The target is Grainyhead-like protein 3, a transcription factor, from a percomorph fish; the sequence may cover just one domain.

Target: MKRLYPDREQVSSAPSKHARREDPQRVLLYVRTHTEEVFDALMLSAPTLSGLRDAVSEKYGLQKDTIGKIYKKCKRGIFIHMDDNIIQHYTNQAAFLIEMSEVSNGQFQVTLIEV

Starting antibody Fv: VH: QVQLVQSGAEVKKPGSSVKVSCKASGGRFSIHDISWVRQAPGQGLEWMGWIDSILGLENYAQKFQGRVIITADESSNTAYMELNSLKSEDTAVYYCAKNHEIRVGRILVTLGISLGIWGQGTMVTVSS VL: DIVLTQTPLSLPVSLGDQASISCRSSQSLVNSNGNNYLHWYLQKPGQSPKLLIYKASNRFSGVPDRFSGSGSGTDFTLKISRVEAEDLGVYFCSQSIKDYTATFGAGTKLELK

Co-folded model of the target and the binder:
């Protein structure tokens, strides 16, 4: 029996201690759904989970409070919770397939699958 | 509208294997969250397993664990179910079925294992 | 495994009757988000099954409003307010509460008296 999503372990994503103090920068990601051929830009206003949630909500026309947990599926096949630490470590231009599943009436779980 | 078209009927001997295909058409990149369900003659429905080719996940009913392999080939938009070590009790119609999806805003959202689109079925007969 | 018990196994009706089919689960089908992961299918003679109701009470697209689902936890009911000829066939309940698995009930055959 396989778990669909990780639910108990937090991947240790230490803040980048090597990052110098920089001006806040928008994170640029590339995303597509399984029905699309071409990736679109997804611009985060802040390198945070809230910034990611906002960008996903805007791009797909969703209310922000209907987006629940956001996961990343790594190339090794491991699912991890997305959080501020992981997002802050992205270089720009990371590319993902995005998939959404309803977990309750009107509530969605998001998975970003590394390409 | 996505349609699921399955391979044709097969007659097999006990101890052999069968591999049934399920090709999605009518949409782009549509073969991803497929279940396989079988129905022995005059009997009810039996869920065998599921694959999500986007998430790279699969799960099987315990009864079939170790005998069934479900795969997907995204390039041909085709899912497959292989059942090994066939017995006469495996004589059944085998269905592929896709999870129910709805459009919310500008994205399709899956609704779990609630099977909204079904293939036409593939009869597999296992006889000596 | 979660066992679904449907009653009755055969339900003779006249056209225009109200019909009621029960599905009882060996375990609760409500998860922490409040949804009931119980679904209903109809298989007409010679056809593939078709989804009627998902998550206990939501009608699938194109399903007439004479079909309704209700129930929570372990006890669920499918009702047909006025049976039509096109409603004849075998009705299956199915659950999907755990770990991307599913099971089906044994079926209820809706048939003319």
């Amino acid at each position: 029996m396989k778990r669909l999503y990780p639910d108990r372990e937090q991947v240790s994503s230490a803040p980048s201690k090597h990052a110098r103090r920089e001006d806040p920068q928008r994170v640029l990601l590339y995303v597509r759904t399984h029905t699309e051929e071409v990736f679109d830009a997804l611009m985060l206003s802040a390198p945070t989970l809230s910034g990611l949630r906002d960008a996903v909500s805007e791009k797909y026309g969703l209310q922000k409070d209907t987006i629940g947990k956001i996961y990343k599926k790594c190339k090794r096949g491991i699912f991890i919770h997305m959080d501020d630490n992981i997002i802050q470590h992205y270089t720009n231009q990371a590319a993902f397939l995005i998939e959404m599943s309803e977990v309750s009436n009107g509530q969605f779980q998001v998975t970003l699958i590394e390409v | 509208q996505v349609q699921l078209v399955q391979s044709g009927a097969e007659v097999k001997k006990p101890g052999s294997s069968v591999k049934v295909s399920c090709k999605a058409s009518g949409g782009r990149f549509s073969i991803h969250d497929i279940s396989w369900v079988r129905q022995a003659p005059g009997q009810g429905l039996e869920w065998m397993g599921w694959i999500d080719s986007i998430l790279g996940l699969e799960n099987y009913a315990q009864k079939f664990q170790g005998r069934v392999i479900i795969t997907a080939d995204e390039s041909s938009n085709t899912a497959y179910m292989e059942l090994n070590s066939l017995k006469s009790e495996d004589t059944a119609v085998y269905y592929c079925a896709k999870n129910h999806e709805i459009r919310v805003g500008r994205i399709l959202v899956t609704l779990g294992i609630s099977l909204g689109i079904w293939g036409q079925g593939t009869m597999v007969t296992v006889s000596s | 495994d979660i066992v679904l018990t449907q009653t009755p196994l055969s339900l003779p009706v006249s056209l225009g009757d109200q019909a009621s089919i029960s599905c009882r689960s060996s375990q609760s089908l409500v998860n922490s988000n409040g949804n009931n992961y119980l679904h209903w299918y109809l298989q007409k003679p010679g056809q593939s099954p078709k989804l009627l109701i998902y998550k206990a009470s939501n009608r699938f697209s194109g399903v007439p409003d004479r079909f309704s689902g209700s129930g929570s936890g372990t006890d669920f009911t499918l009702k047909i307010s006025r049976v039509e000829a096109e409603d004849l066939g075998v009705y299956f309940c199915s659950q999907s509460i755990k770990d991307y698995t599913a099971t089906f009930g044994a079926g209820t055959k809706l048939e003319l008296k």

With each chain numbered sequentially, the site spans the target's E99–I113 strands and their connecting loop, the T33–E37 loop, the E58–L62 helix end, and K73 and F79. Every structure here is predicted, and every outcome is computed from those structures, not measured. Each candidate is compared with the incumbent, the best design so far.

The first candidate combines heavy-chain D52->W and L55->S. D52 sits near the target's like-charged E99, while L55 packs on F79, E99, T111 and I113. It ranks lower, with no reliable pose. Tryptophan may be too bulky here, though serine could share the blame.

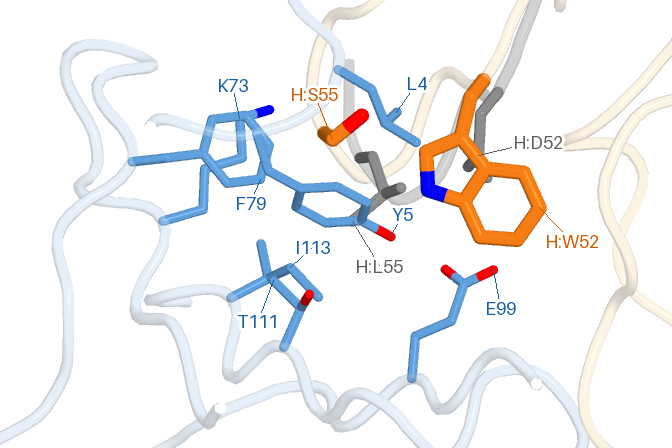
Heavy-chain D52->W and L55->S are overlaid near target F79 and E99, with old side chains gray, new ones orange and target residues blue. Throughout, dashed lines are the polar contacts of just the one model drawn; only those that persist from model to model count as bonds in the text.

Heavy-chain L55->R replaces that same leucine, alongside E58->T at a position without steady contact. The pair is expected to enhance affinity and becomes the incumbent. R55 still packs on target F79 and T111 and adds a salt bridge to E99. That may help, but contacts also appear elsewhere, including light-chain D99 with target S104.

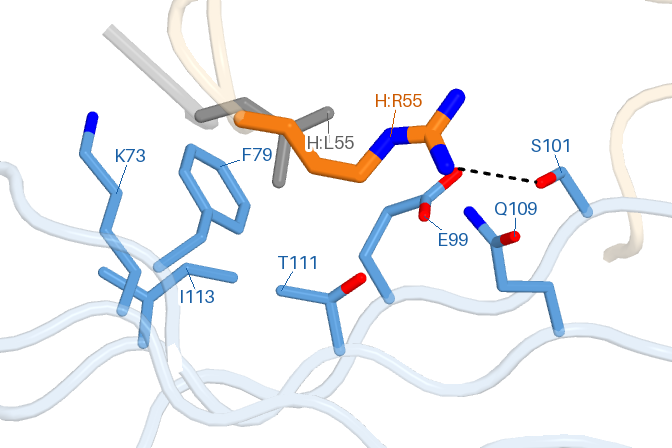
Heavy-chain L55->R is shown with target F79, E99 and T111.

Heavy-chain L111->W and light-chain Y37->H alter residues resting on target E102 and S104, respectively. Predicted binding falls sharply, and the model cannot place the antibody with confidence. The fit around this loop may depend on both side chains' shapes.

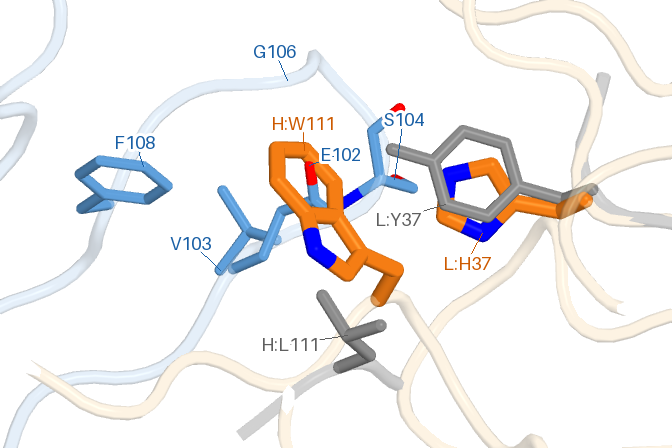
Heavy-chain L111->W and light-chain Y37->H are overlaid near target E102 and S104.

Next come heavy-chain I54->T and R106->E. I54 lies against target H34, E99 and I113; R106 packs on Y60 and hydrogen-bonds to the E58–Y60 backbone. This candidate ranks far lower and lacks a dependable pose. Exposed carbonyls at a helix end generally favor positive charge, so glutamate is a plausible culprit, as is lost isoleucine packing.

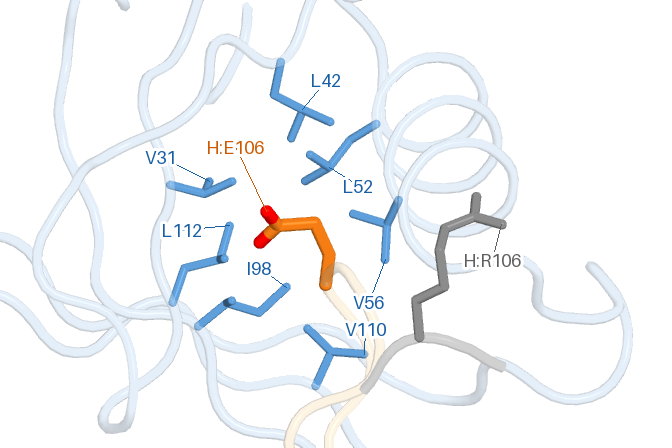
Heavy-chain R106->E is overlaid with target residues including L52 and V56.

Heavy-chain E101->N and light-chain N33->L change residues that only graze target H34 and N105/G106, respectively. The mutations are expected to reduce affinity greatly, and no convincing pose emerges. Such faint contacts do not explain the loss.

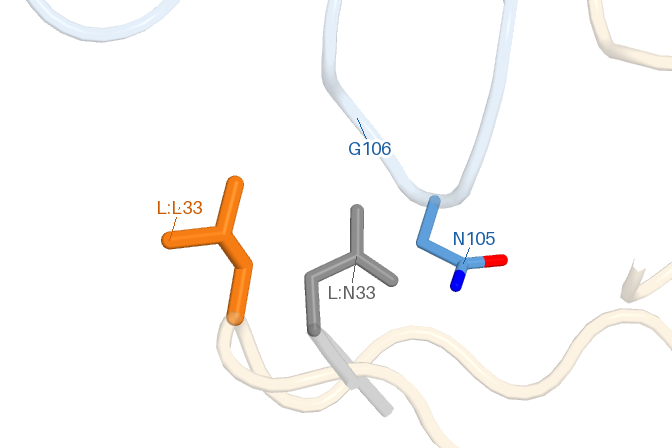
Light-chain N33->L is shown beside target N105 and G106.

Heavy-chain E101->R revisits that glutamate, paired with light-chain N31->S, whose asparagine packs on target S104 and N105 and bonds to the S104 backbone. The candidate ranks higher, and both mutations carry forward. R101 forms a salt bridge with target E99, S31 keeps the backbone bond, and light-chain N33 settles against G106. Better charge pairing could contribute, but neither mutation is tested alone.

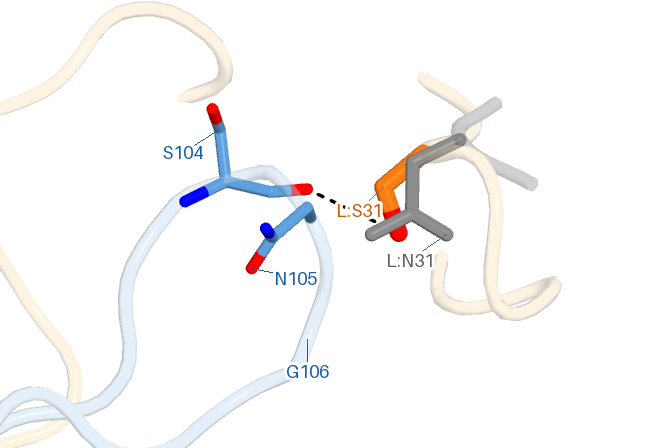
Light-chain N31->S is shown with target S104, N105 and G106.

Heavy-chain L111->N joins light-chain N33->D and Y100->L. The original residues pack on target E102, pack on N105/G106, and brush Q109, respectively. Together they are predicted to diminish binding severely, leaving the pose uncertain. Lost leucine packing or added negative charge near an acidic patch might be responsible.

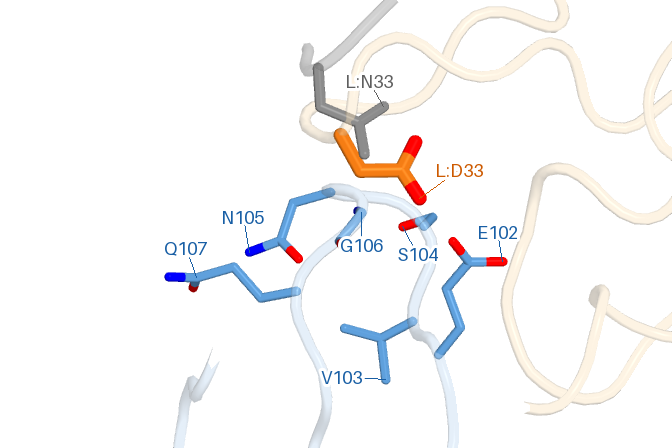
Light-chain N33->D is overlaid near target N105 and G106.

Heavy-chain G112->P and I113->L, with light-chain F60->A, change positions that have no lasting target contact. The trio is predicted to boost binding and becomes the incumbent. P112 only skims target S101 and E102, and the other two remain out of contact. Elsewhere, heavy-chain S53 gains a bond to target K73 and light-chain I97 to S104, while heavy-chain R55 leaves T111. The effect seems indirect, perhaps through proline stiffening CDR-H3.

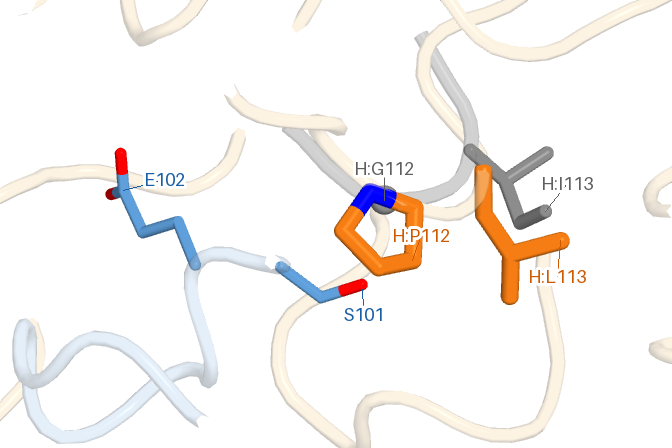
Heavy-chain G112->P and I113->L are shown near target S101 and E102.

Heavy-chain S30->L and R101->E replace residues making a backbone hydrogen bond with target H34 and the salt bridge to E99. The ranking is essentially unchanged, so the incumbent stays. L30 loses contact, but E101 bonds to H34 and heavy-chain F29 packs against it. These contacts may compensate, suggesting the salt bridge is dispensable.

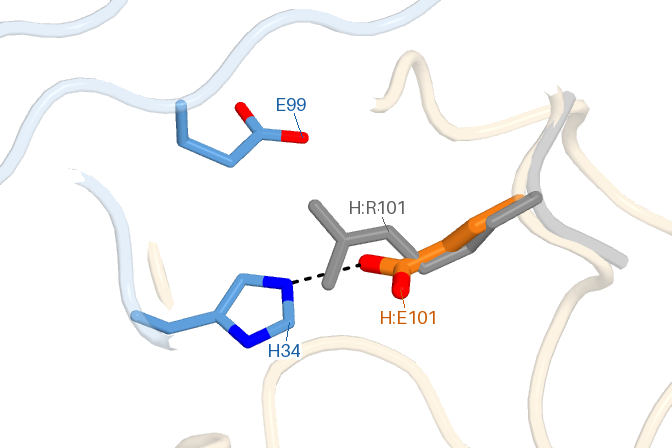
Heavy-chain R101->E is shown with target H34 and E99.

Heavy-chain I107->V trims a side chain nestled among target T33, Y60, L62 and M100, while light-chain S31->N restores asparagine where serine bonds to S104. Expected affinity holds level, and neither is kept. Valine loses T33 but retains the rest, and N31 preserves the bond. The pocket apparently accepts a slightly smaller branched residue.

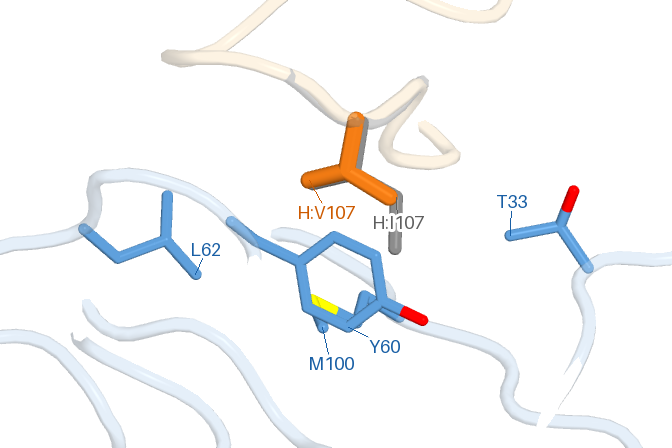
Heavy-chain I107->V is shown among target T33, Y60, L62 and M100.

The next candidate carries heavy-chain R28->K, S30->G and R106->I. R28 runs along target H34–E37 and forms a salt bridge with E37, S30 bonds to H34, and R106 grips the helix end. It ranks lower. K28 merely brushes H34, and G30 loses contact. I106 keeps the Y60 packing and backbone pairing but drops the bonds to E58 and K59. Losing the arginines' hydrogen bonds is the likely cost.

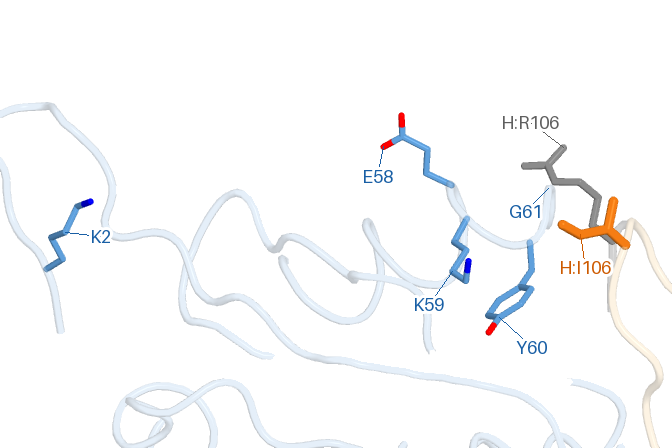
Heavy-chain R106->I is shown with target E58, K59 and Y60.

Heavy-chain S30->G returns with R55->D and light-chain N33->R. Besides the S30 bond to target H34, these affect R55, now packing only on F79, and N33, on N105/G106. Predicted binding is about the same, and the incumbent stands. G30 makes only glancing contact, D55 shifts to target Y71, and R33 bonds to the G106 backbone. Gains may offset losses, and position 55 evidently need not be positive.

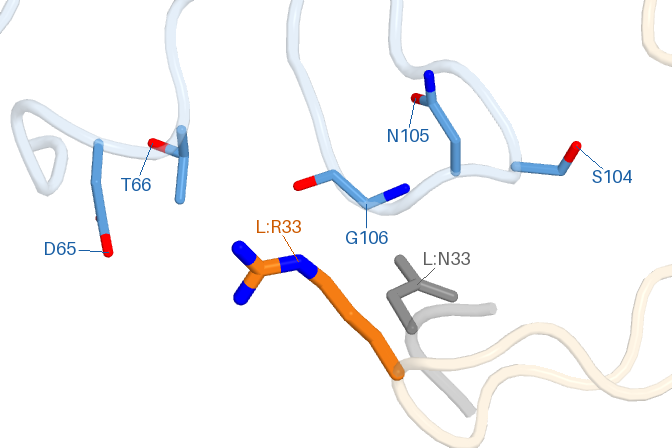
Light-chain N33->R is shown near target N105 and G106.

Light-chain I97->T and D99->I replace residues that both hydrogen-bond to target S104, with D99 also packing on V103. This candidate ranks alongside the incumbent and is not adopted. Both new residues touch the loop only lightly, so those bonds seem to contribute little.

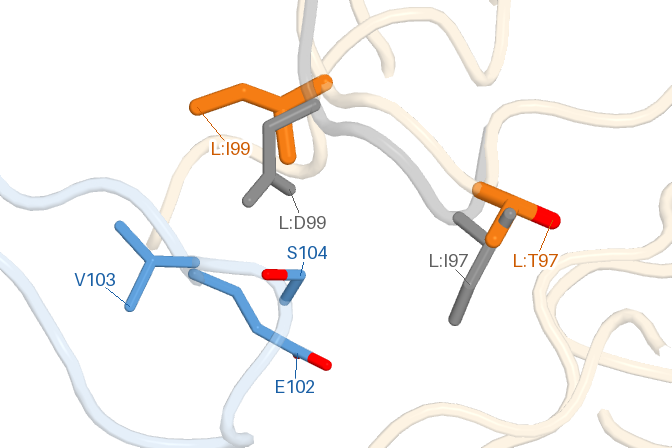
Light-chain I97->T and D99->I are shown near target V103 and S104.

Heavy-chain G105->V and I107->F come with light-chain S31->Y. G105 skims target Y60–L62, I107 fills the neighboring pocket, and S31 bonds to S104. Expected affinity drops steeply, with no trustworthy pose. All three side chains grow, so crowding is a reasonable guess.

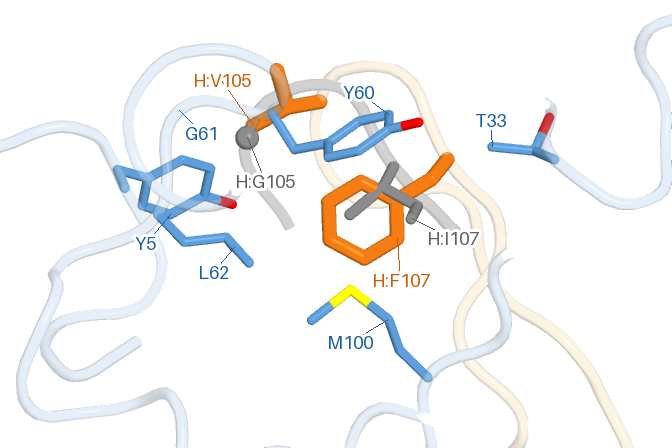
Heavy-chain G105->V and I107->F are overlaid near target Y60, L62 and M100.

Heavy-chain V109->H and T110->Y alter a valine packed on target M100–E102 and F108 and a threonine whose backbone pairs with M100 and E102. The candidate ranks much lower and cannot be confidently positioned. Bulky rings may disrupt this close strand pairing.

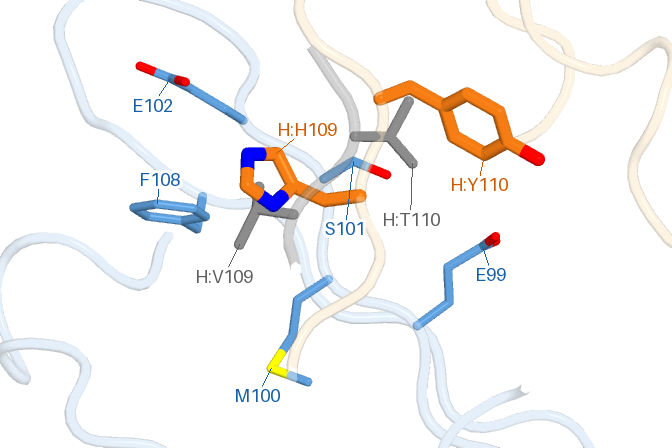
Heavy-chain V109->H and T110->Y are overlaid near target M100, E102 and F108.

The best design carries heavy-chain L55->R, E58->T, E101->R, G112->P and I113->L, plus light-chain N31->S and F60->A. It ranks far higher than the start, with a confidently predicted interface.

Best design: VH: QVQLVQSGAEVKKPGSSVKVSCKASGGRFSIHDISWVRQAPGQGLEWMGWIDSIRGLTNYAQKFQGRVIITADESSNTAYMELNSLKSEDTAVYYCAKNHRIRVGRILVTLPLSLGIWGQGTMVTVSS VL: DIVLTQTPLSLPVSLGDQASISCRSSQSLVSSNGNNYLHWYLQKPGQSPKLLIYKASNRASGVPDRFSGSGSGTDFTLKISRVEAEDLGVYFCSQSIKDYTATFGAGTKLELK

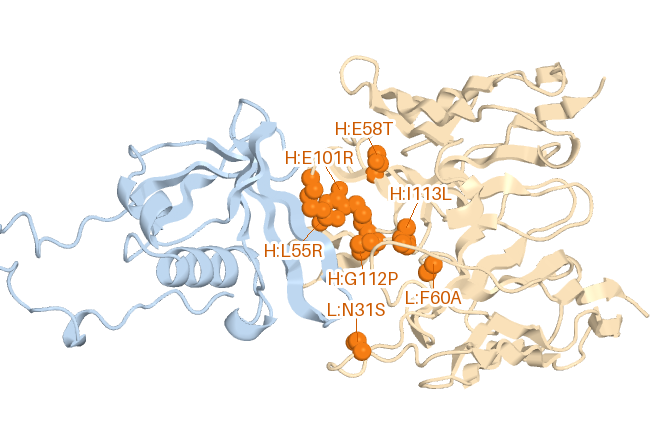
The final complex shows the target in pale blue, the antibody in pale orange and mutated side chains as orange spheres.

The predictions favor a binder built around CDR-H3. Heavy-chain V104, I107 (or valine) and V109 supply compact hydrophobic side chains for target Y60, L62, M100 and F108. Beside them, T110 pairs with the target strand and L111 rests on E102. Arginines suit heavy-chain 28 and 106, reaching target E37 and the helix end, while I54 packs near target I113. Light-chain N35, Y37 and K55 offer target E102 hydrogen bonds and positive charge.

Heavy-chain 30, 55 and 101 and light-chain 97 and 99 look more forgiving, and changes just outside the contact surface are worth exploring. Because the mutations came in groups, the cautions are inferences: avoid bulky rings at heavy-chain 107 and 109–111, replacing the arginines at 28 and 106, and leucine or aspartate at light-chain 33.